User: Which surface of this winged helix-turn-helix transcriptional regulator from Eubacteriales does my 65-residue minibinder cover?

Target: MKPEQTGHEPCGCSSDQLREKLPSTGEIQSVADAMRQLGDSSRLRIFWVLCHCEECVMGLSALVEMSSPAVSHHLRLLKSTGLIVSRRQGKEMYYRAADTEAARVLHHTIEQLAALSCPGEEEEA

Starting binder: GYEAFVRRVGIDEDKFIEAKQEVQILMQAGASEDQVQPVVREIAAELGQEGLYDYFRDFYRRENA

The predicted pose of the binder on its target:
């Protein structure tokens, strides 16, 4: 029996190197909060729309069939995660998906997961 | 108006206008003060400007007077 494996420590690699790279408790909580905010079906639908067009609250409200206050709330949360940006045009604020790798990865993930839930798109000849 | 407030507290004008838009959308939908206050508090916390709560509370009350 090799003696090197007894009382296995929690780390089988350099703990000092991992500790230096480990996000702080606050950083991990921030990531968790961002992921939790993306776990809302209405918010994901709004994000998906904004990946395909730029819209104001009224336009989004009509597209996703939600009240303007609810849409406005989701937009604020999506901005806080950095997934969308806004710009002012006249008296209106317009929103679109951010031109970032994170936004592109999420967009593709949504499309792939949605395709798994709706197989009819792939079966028709 | 709001320009003097924005300059005094040092908030980004576009962020302030966006916040005002959200408050106005709630008001146009008929939200009561009790429904608007939590949203304003969230916005104030997100922007790090406690004075925004008082500003938008007063704004709401003036617009509905």
């Amino acid at each position: 029996m090799k003696p090197e494996q007894t009382g296995h420590e929690p780390c089988g690699c350099s703990s000092d190197q991992l500790r230096e790279k480990l996000p702080s408790t606050g950083e991990i909580q921030s990531v968790a909060d961002a992921m939790r905010q993306l776990g809302d079906s209405s918010r994901l639908r709004i994000f998906w729309v904004l990946c395909h067009c730029e819209e104001c609250v009224m336009g989004l409200s009509a597209l996703v069939e939600m009240s303007s206050p609810a849409v406005s709330h989701h937009l604020r949360l999506l901005k806080s995660t950095g997934l969308i940006v806004s710009r002012r045009q006249g008296k209106e604020m317009y929103y679109r998906a951010a031109d970032t790798e994170a936004a592109r990865v999420l967009h593709h993930t949504i499309e792939q997961l949605a395709a798994l839930s709706c197989p009819g798109e792939e079966e028709e000849a | 108006g709001y320009e003097a407030f924005v300059r005094r507290v040092g908030i980004d004008e576009d962020k302030f206008i966006e916040a005002k838009q959200e408050v106005q959308i709630l008001m146009q939908a008929g939200a009561s003060e009790d429904q608007v206050q939590p949203v304003v508090r969230e916005i104030a916390a997100e922007l790090g400007q406690e004075g925004l709560y008082d500003y938008f509370r007063d704004f709401y009350r003036r617009e509905n007077a």

Model: The binder's second and third helices cover a helical patch bearing target Pro69, Arg76 and Lys79, and neighbouring strands bearing Arg88, Met93 and Tyr95. All structures and binding outcomes here are computed, not measured.

User: Would the binder with methionine in place of Glu46 be preferred over the starting design?

Model: No, they are predicted to bind about equally, so the start remains the running best. Methionine gives up the salt bridge to target Arg76 but lies against it and Ser80.

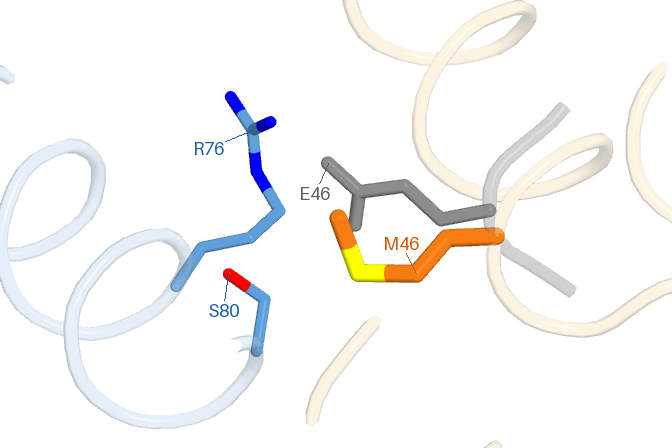
Methionine (orange) in place of Glu46 (gray), with target Arg76 and Ser80 (blue). Throughout, dashed lines are the polar contacts of just the one model drawn; only those that persist from model to model count as bonds in the text.

User: Should a mutant with tryptophan in place of both Ile17 and Glu18, and histidine in place of Gln21, bind worse?

Model: Yes, it is predicted to bind far worse, with no reliable placement. Glu18 and Gln21 both hydrogen-bond to target Tyr95, an arrangement that bulky rings may disrupt.

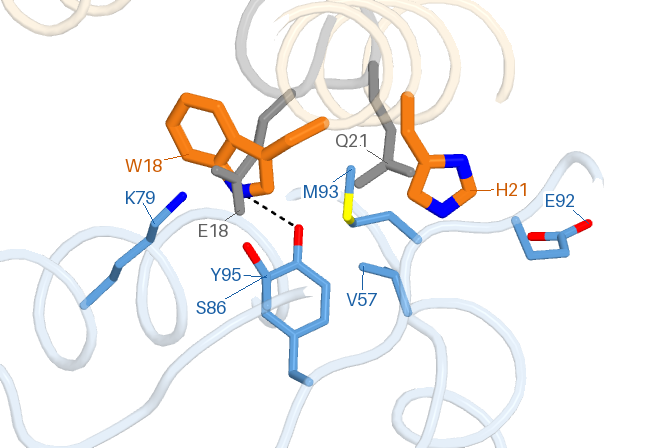
Tryptophan and histidine in place of Glu18 and Gln21, near target Met93 and Tyr95.

User: True or false: arginine in place of Glu22 leaves binding about equal.

Model: False; predicted binding is far worse. Glu22 pairs with target Arg76, which a second arginine probably repels, and no convincing complex emerges.

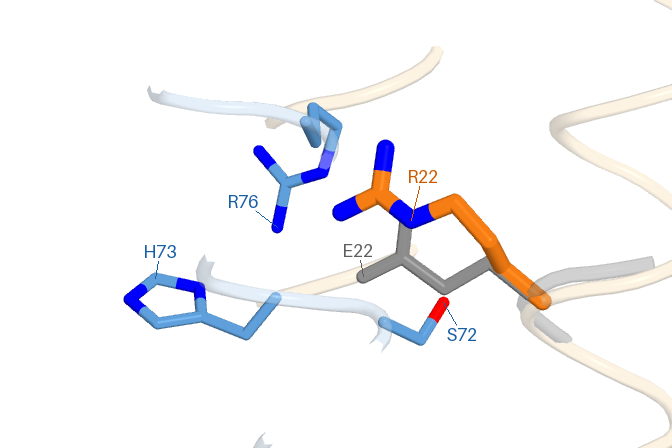
Arginine in place of Glu22, overlaid on the earlier pose beside target Arg76.

User: Does glutamine in place of Ile43 weaken or strengthen the grip?

Model: Neither; the modelled grip is essentially unchanged, and isoleucine stays. Its contact with target Arg76 disappears, as does binder Gln21's bond to the target Met93 backbone, apparently at little cost.

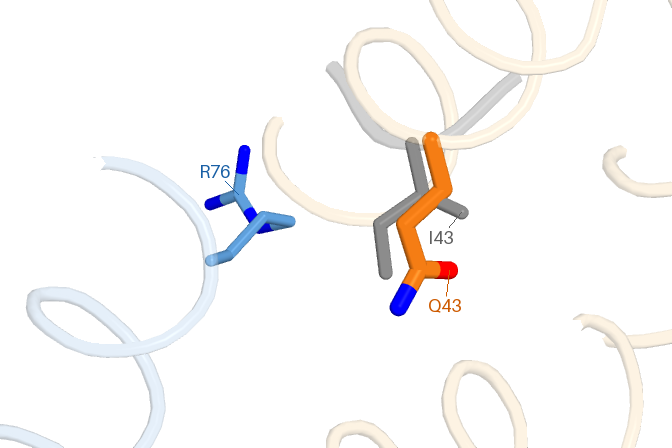
Glutamine in place of Ile43, with target Arg76.

User: What is the likely effect of arginine in place of Gln21 and leucine in place of Glu46?

Model: A large predicted loss, leaving the binder's position uncertain. Since position 46 tolerates methionine, suspicion falls on arginine, which may not reproduce glutamine's hydrogen bonds to target Met93 and Tyr95.

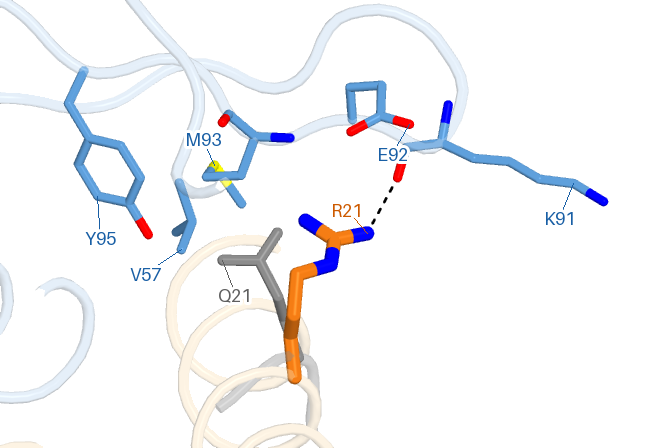
Arginine in place of Gln21, near target Met93 and Tyr95.

User: Would phenylalanine in place of Ile17, with isoleucine in place of Tyr53, be preferred?

Model: Yes, it is predicted to bind better and becomes the running best. Ile17 touches only target Arg88, whereas the broader ring also reaches Lys91, Glu92 and Met93. Position 53, in the binder's fourth helix, makes no lasting contact, though either mutation could contribute.

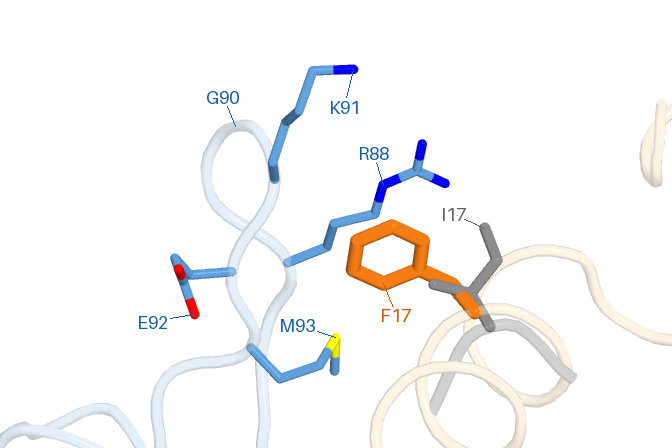
Phenylalanine in place of Ile17, with target Arg88, Lys91, Glu92 and Met93.

User: Should aspartate in place of Glu18 bind worse than this new running best?

Model: Yes, far worse in the prediction. The shorter acid keeps its bonds to target Lys79 and Tyr95 but no longer nestles against Met93 and Tyr95. Binder Ala29 also leaves target Pro69.

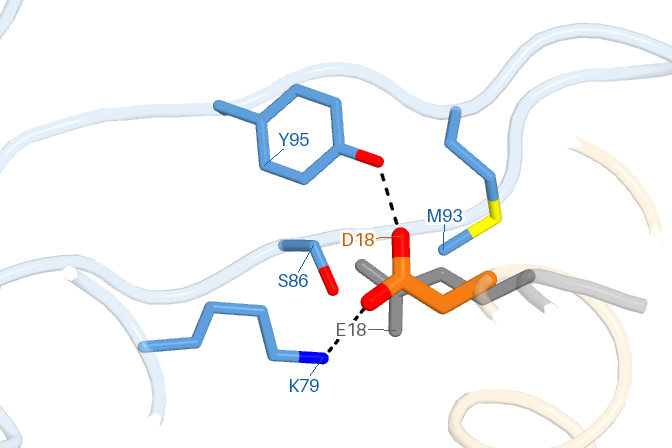
Aspartate in place of Glu18, with target Lys79, Met93 and Tyr95.

User: True or false: tryptophan in place of Lys15 makes little difference.

Model: False; computed binding is worse. Unlike the lysine, the ring rests on target Lys79, but binder Glu18 loses its hydrogen bond to target Tyr95, which may outweigh that contact.

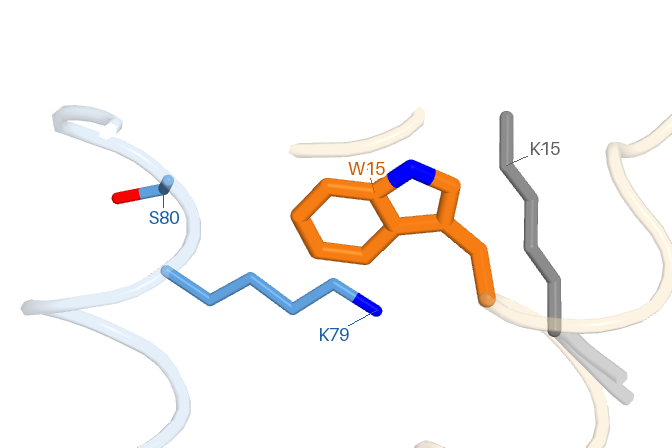
Tryptophan in place of Lys15, beside target Lys79 and Ser80.

User: Do leucine in place of Ile25, tyrosine in place of Ile43 and valine in place of Ile53 weaken or strengthen the grip?

Model: They greatly weaken the predicted grip, and no dependable pose remains. Ile25 fits against target Val57, Ser68 and Pro69, so its shape may matter, but the mutations cannot be separated.

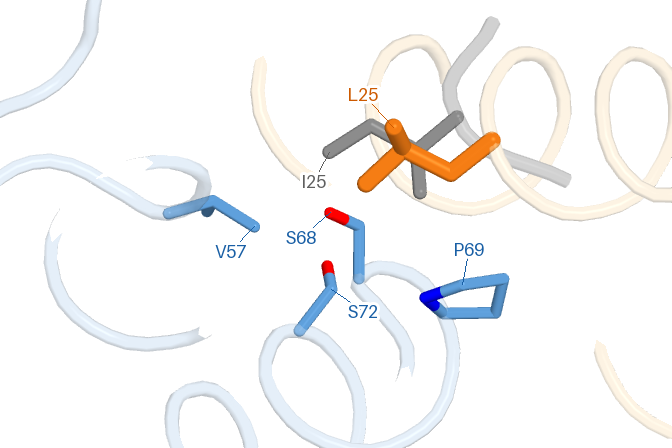
Leucine in place of Ile25, with target Val57, Ser68 and Pro69.

User: What is likely with asparagine in place of Asp14, tryptophan in place of Lys15 and methionine in place of Glu46?

Model: A predicted gain, so all three are carried forward. Trp15 covers target Lys79 and Ser80, Met46 touches target Arg76 without the salt bridge, and Asn14, like the aspartate, only grazes the target. Binder Gln21 loses its backbone bond. Neither Trp15 nor Met46 helps alone in the earlier mutants, suggesting that Asn14 or the combination matters.

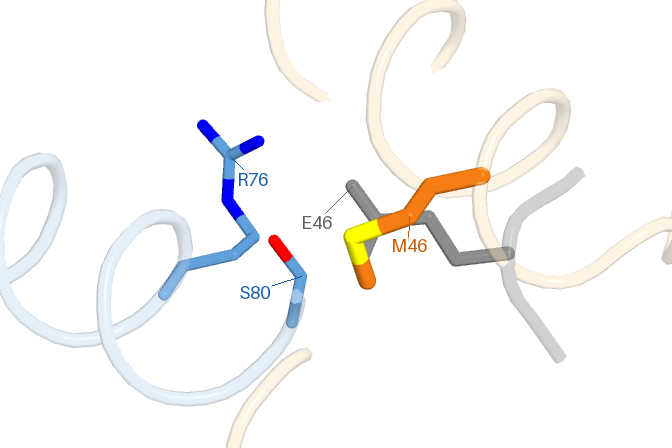
Methionine in place of Glu46, beside target Arg76 and Ser80.

User: Would aspartate in place of Glu18 be preferred on this running best?

Model: Yes, it is predicted to bind better and is kept. Aspartate retains the bonds to target Lys79, Ser86 and Tyr95 with less packing, and binder Ala29 slips off target Pro69. However, binder Asn14 and Gln21 gain hydrogen bonds to the backbones of target Ser86 and Met93, respectively. The shorter acid may let these neighbours approach, which could explain the reversal.

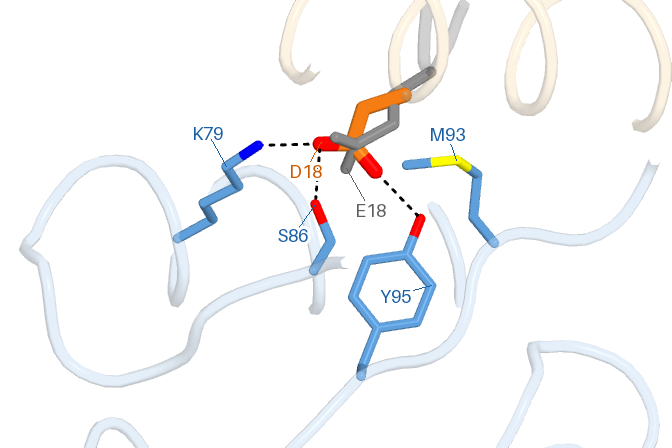
Aspartate in place of Glu18, with target Lys79, Ser86 and Tyr95.

User: Should aspartate in place of Trp15, glutamate in place of Asp18 and tryptophan in place of Ile43 bind worse?

Model: Yes, far worse as modelled. Position 15 loses its contacts, position 18 keeps only its bond to target Tyr95, and Asn14's backbone bond goes. Trp43 meets target Pro69 instead of Arg76, suggesting a displaced binder.

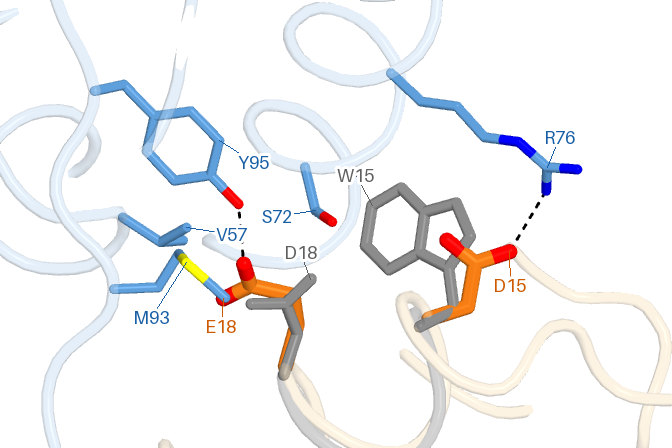
Glutamate and aspartate in place of Asp18 and Trp15, the old binder overlaid on the new pose, with target Arg76 and Tyr95.

User: True or false: histidine in place of Glu42 binds about equally.

Model: False; it is expected to bind worse. Histidine hydrogen-bonds to target Arg76, and binder Val39 replaces Met46 against that arginine, but this apparently cannot repay the lost salt bridge.

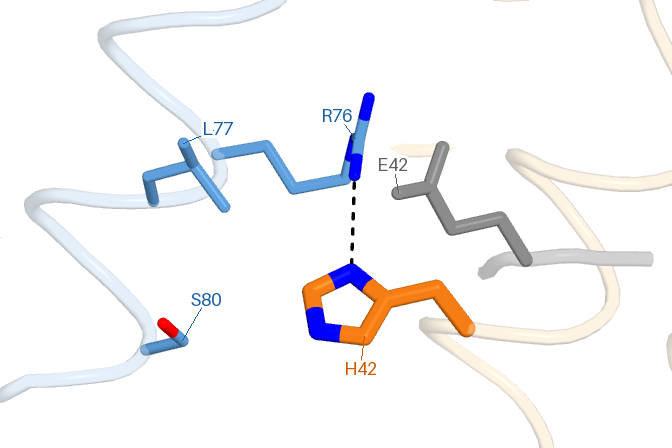
Histidine in place of Glu42, near target Arg76 and Ser80.

User: Does proline in place of Ala29 weaken or strengthen the grip?

Model: It sharply weakens the predicted grip, leaving no trustworthy pose. Alanine only brushes target Pro69, so the likelier cause is proline distorting the binder's second helix.

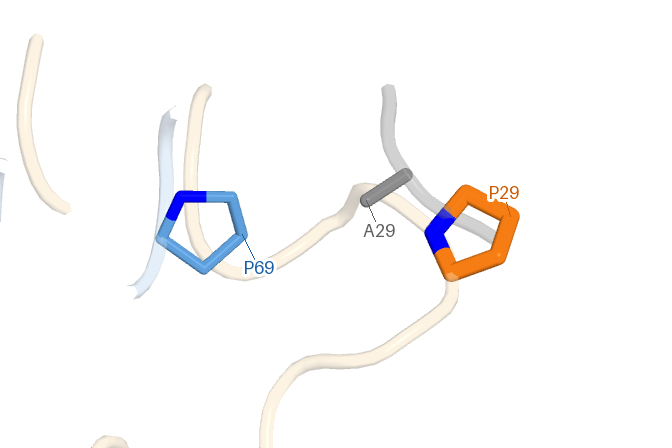
Proline in place of Ala29, beside target Pro69.

User: What is likely with asparagine in place of both Trp15 and Ile25, and isoleucine in place of Glu42?

Model: A large predicted loss, with no settled placement. Two nonpolar contacts and a salt bridge to target Arg76 are removed together, so no single mutation takes the blame.

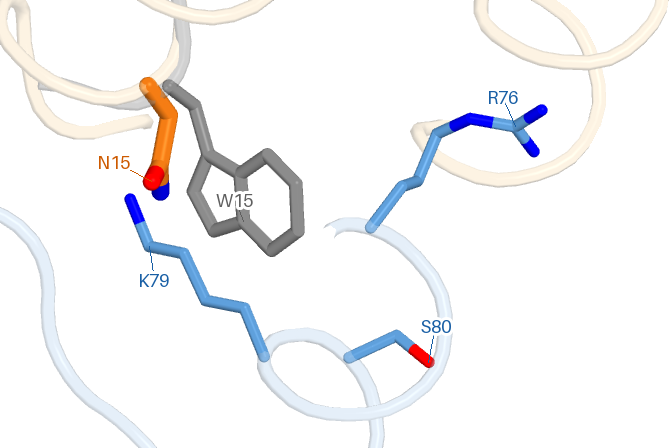
Asparagine in place of Trp15, overlaid on the earlier pose near target Lys79 and Ser80.

User: Would aspartate in place of both Asn14 and Trp15, with glutamate in place of Asp18, be preferred?

Model: No, the running best is predicted to bind better. The bond to target Ser86's backbone and the ring covering Lys79 and Ser80 are lost. Extra packing by binder Phe17, Glu18 and Ala29 seems insufficient to compensate.

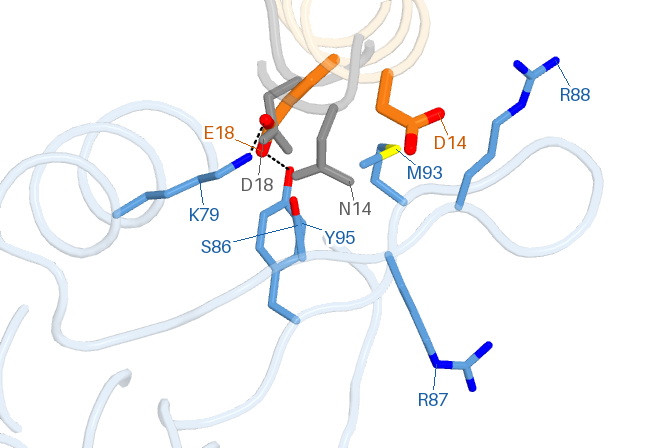
Glutamate and aspartate in place of Asp18 and Asn14, with target Lys79, Ser86 and Tyr95.

User: Should histidine in place of Asn14 and glutamate in place of Ile43 bind worse?

Model: Yes, predicted binding is far worse and the pose is unreliable. Histidine may not fit where asparagine bonds to target Ser86, though replacing isoleucine beside target Arg76 could also contribute.

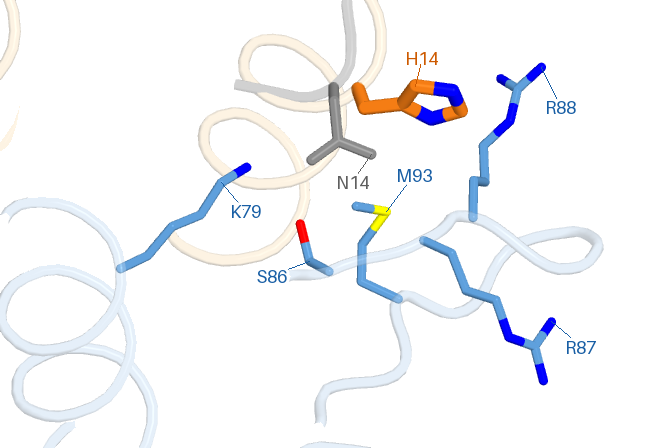
Histidine in place of Asn14, overlaid on the earlier pose near target Ser86 and Arg88.

User: True or false: tyrosine in place of Gln21 and serine in place of Glu22 leave binding about equal.

Model: False; computed binding is far worse, without a credible complex. Tyrosine may crowd glutamine's site at target Met93 and Tyr95, while serine cannot form a salt bridge with target Arg76.

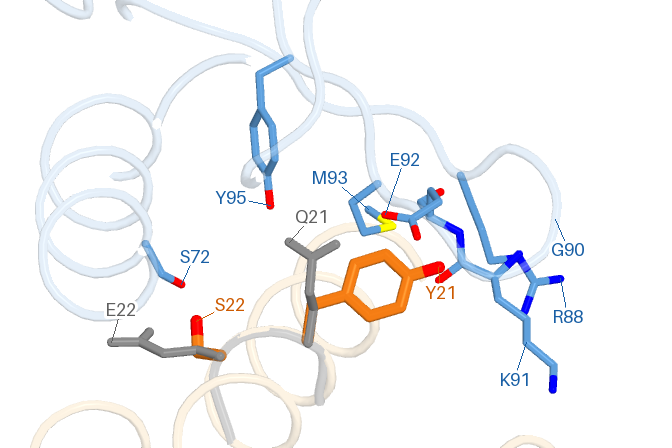
Tyrosine and serine in place of Gln21 and Glu22, overlaid on the earlier pose near target Ser72, Met93 and Tyr95.

User: Do serine in place of Glu22, tryptophan in place of Leu26 and valine in place of Ile43 weaken or strengthen the grip?

Model: They greatly weaken the modelled grip, and no clear pose results. Losing Glu22's salt bridge is again a plausible cause, alongside altered packing at target Pro69 and Arg76.

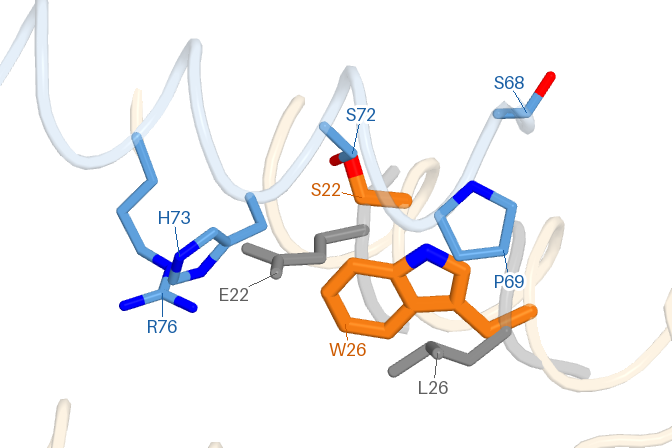
Serine and tryptophan in place of Glu22 and Leu26, overlaid on the earlier pose near target Pro69 and Arg76.

User: Which design is best overall, and what does this target want?

Model: The best carries Asn14, Trp15, Phe17, Asp18, Met46 and Ile53, and is predicted to bind far better than the start, through a confidently modelled interface.

Final binder: GYEAFVRRVGIDENWFFDAKQEVQILMQAGASEDQVQPVVREIAAMLGQEGLIDYFRDFYRRENA

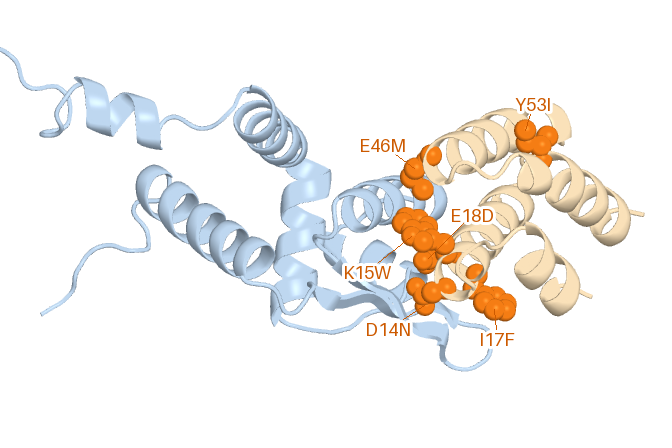
The final complex, with the target pale blue, the binder pale orange and its changed side chains as orange spheres.

The predictions favor acids at binder positions 22 and 42, facing target Arg76, while positions 43 and 46 tolerate some uncharged replacements. Along the target's strands they favor compact hydrogen-bonding side chains: binder Asn14, Asp18 and Gln21, with Asp18 also pairing with target Lys79. Around these, the favored binder sets aromatic Phe17 against target Arg88 and Met93, Trp15 against target Lys79 and Ser80, and aliphatic Ile25 and Leu26 against target Pro69.

They disfavor arginine at binder position 22, histidine at 42, proline at 29 and, judging only from combined mutations, larger residues at 21 or replacements at 25. Trp15 and Asp18 should not be transplanted alone, since each is favored only alongside the other retained mutations.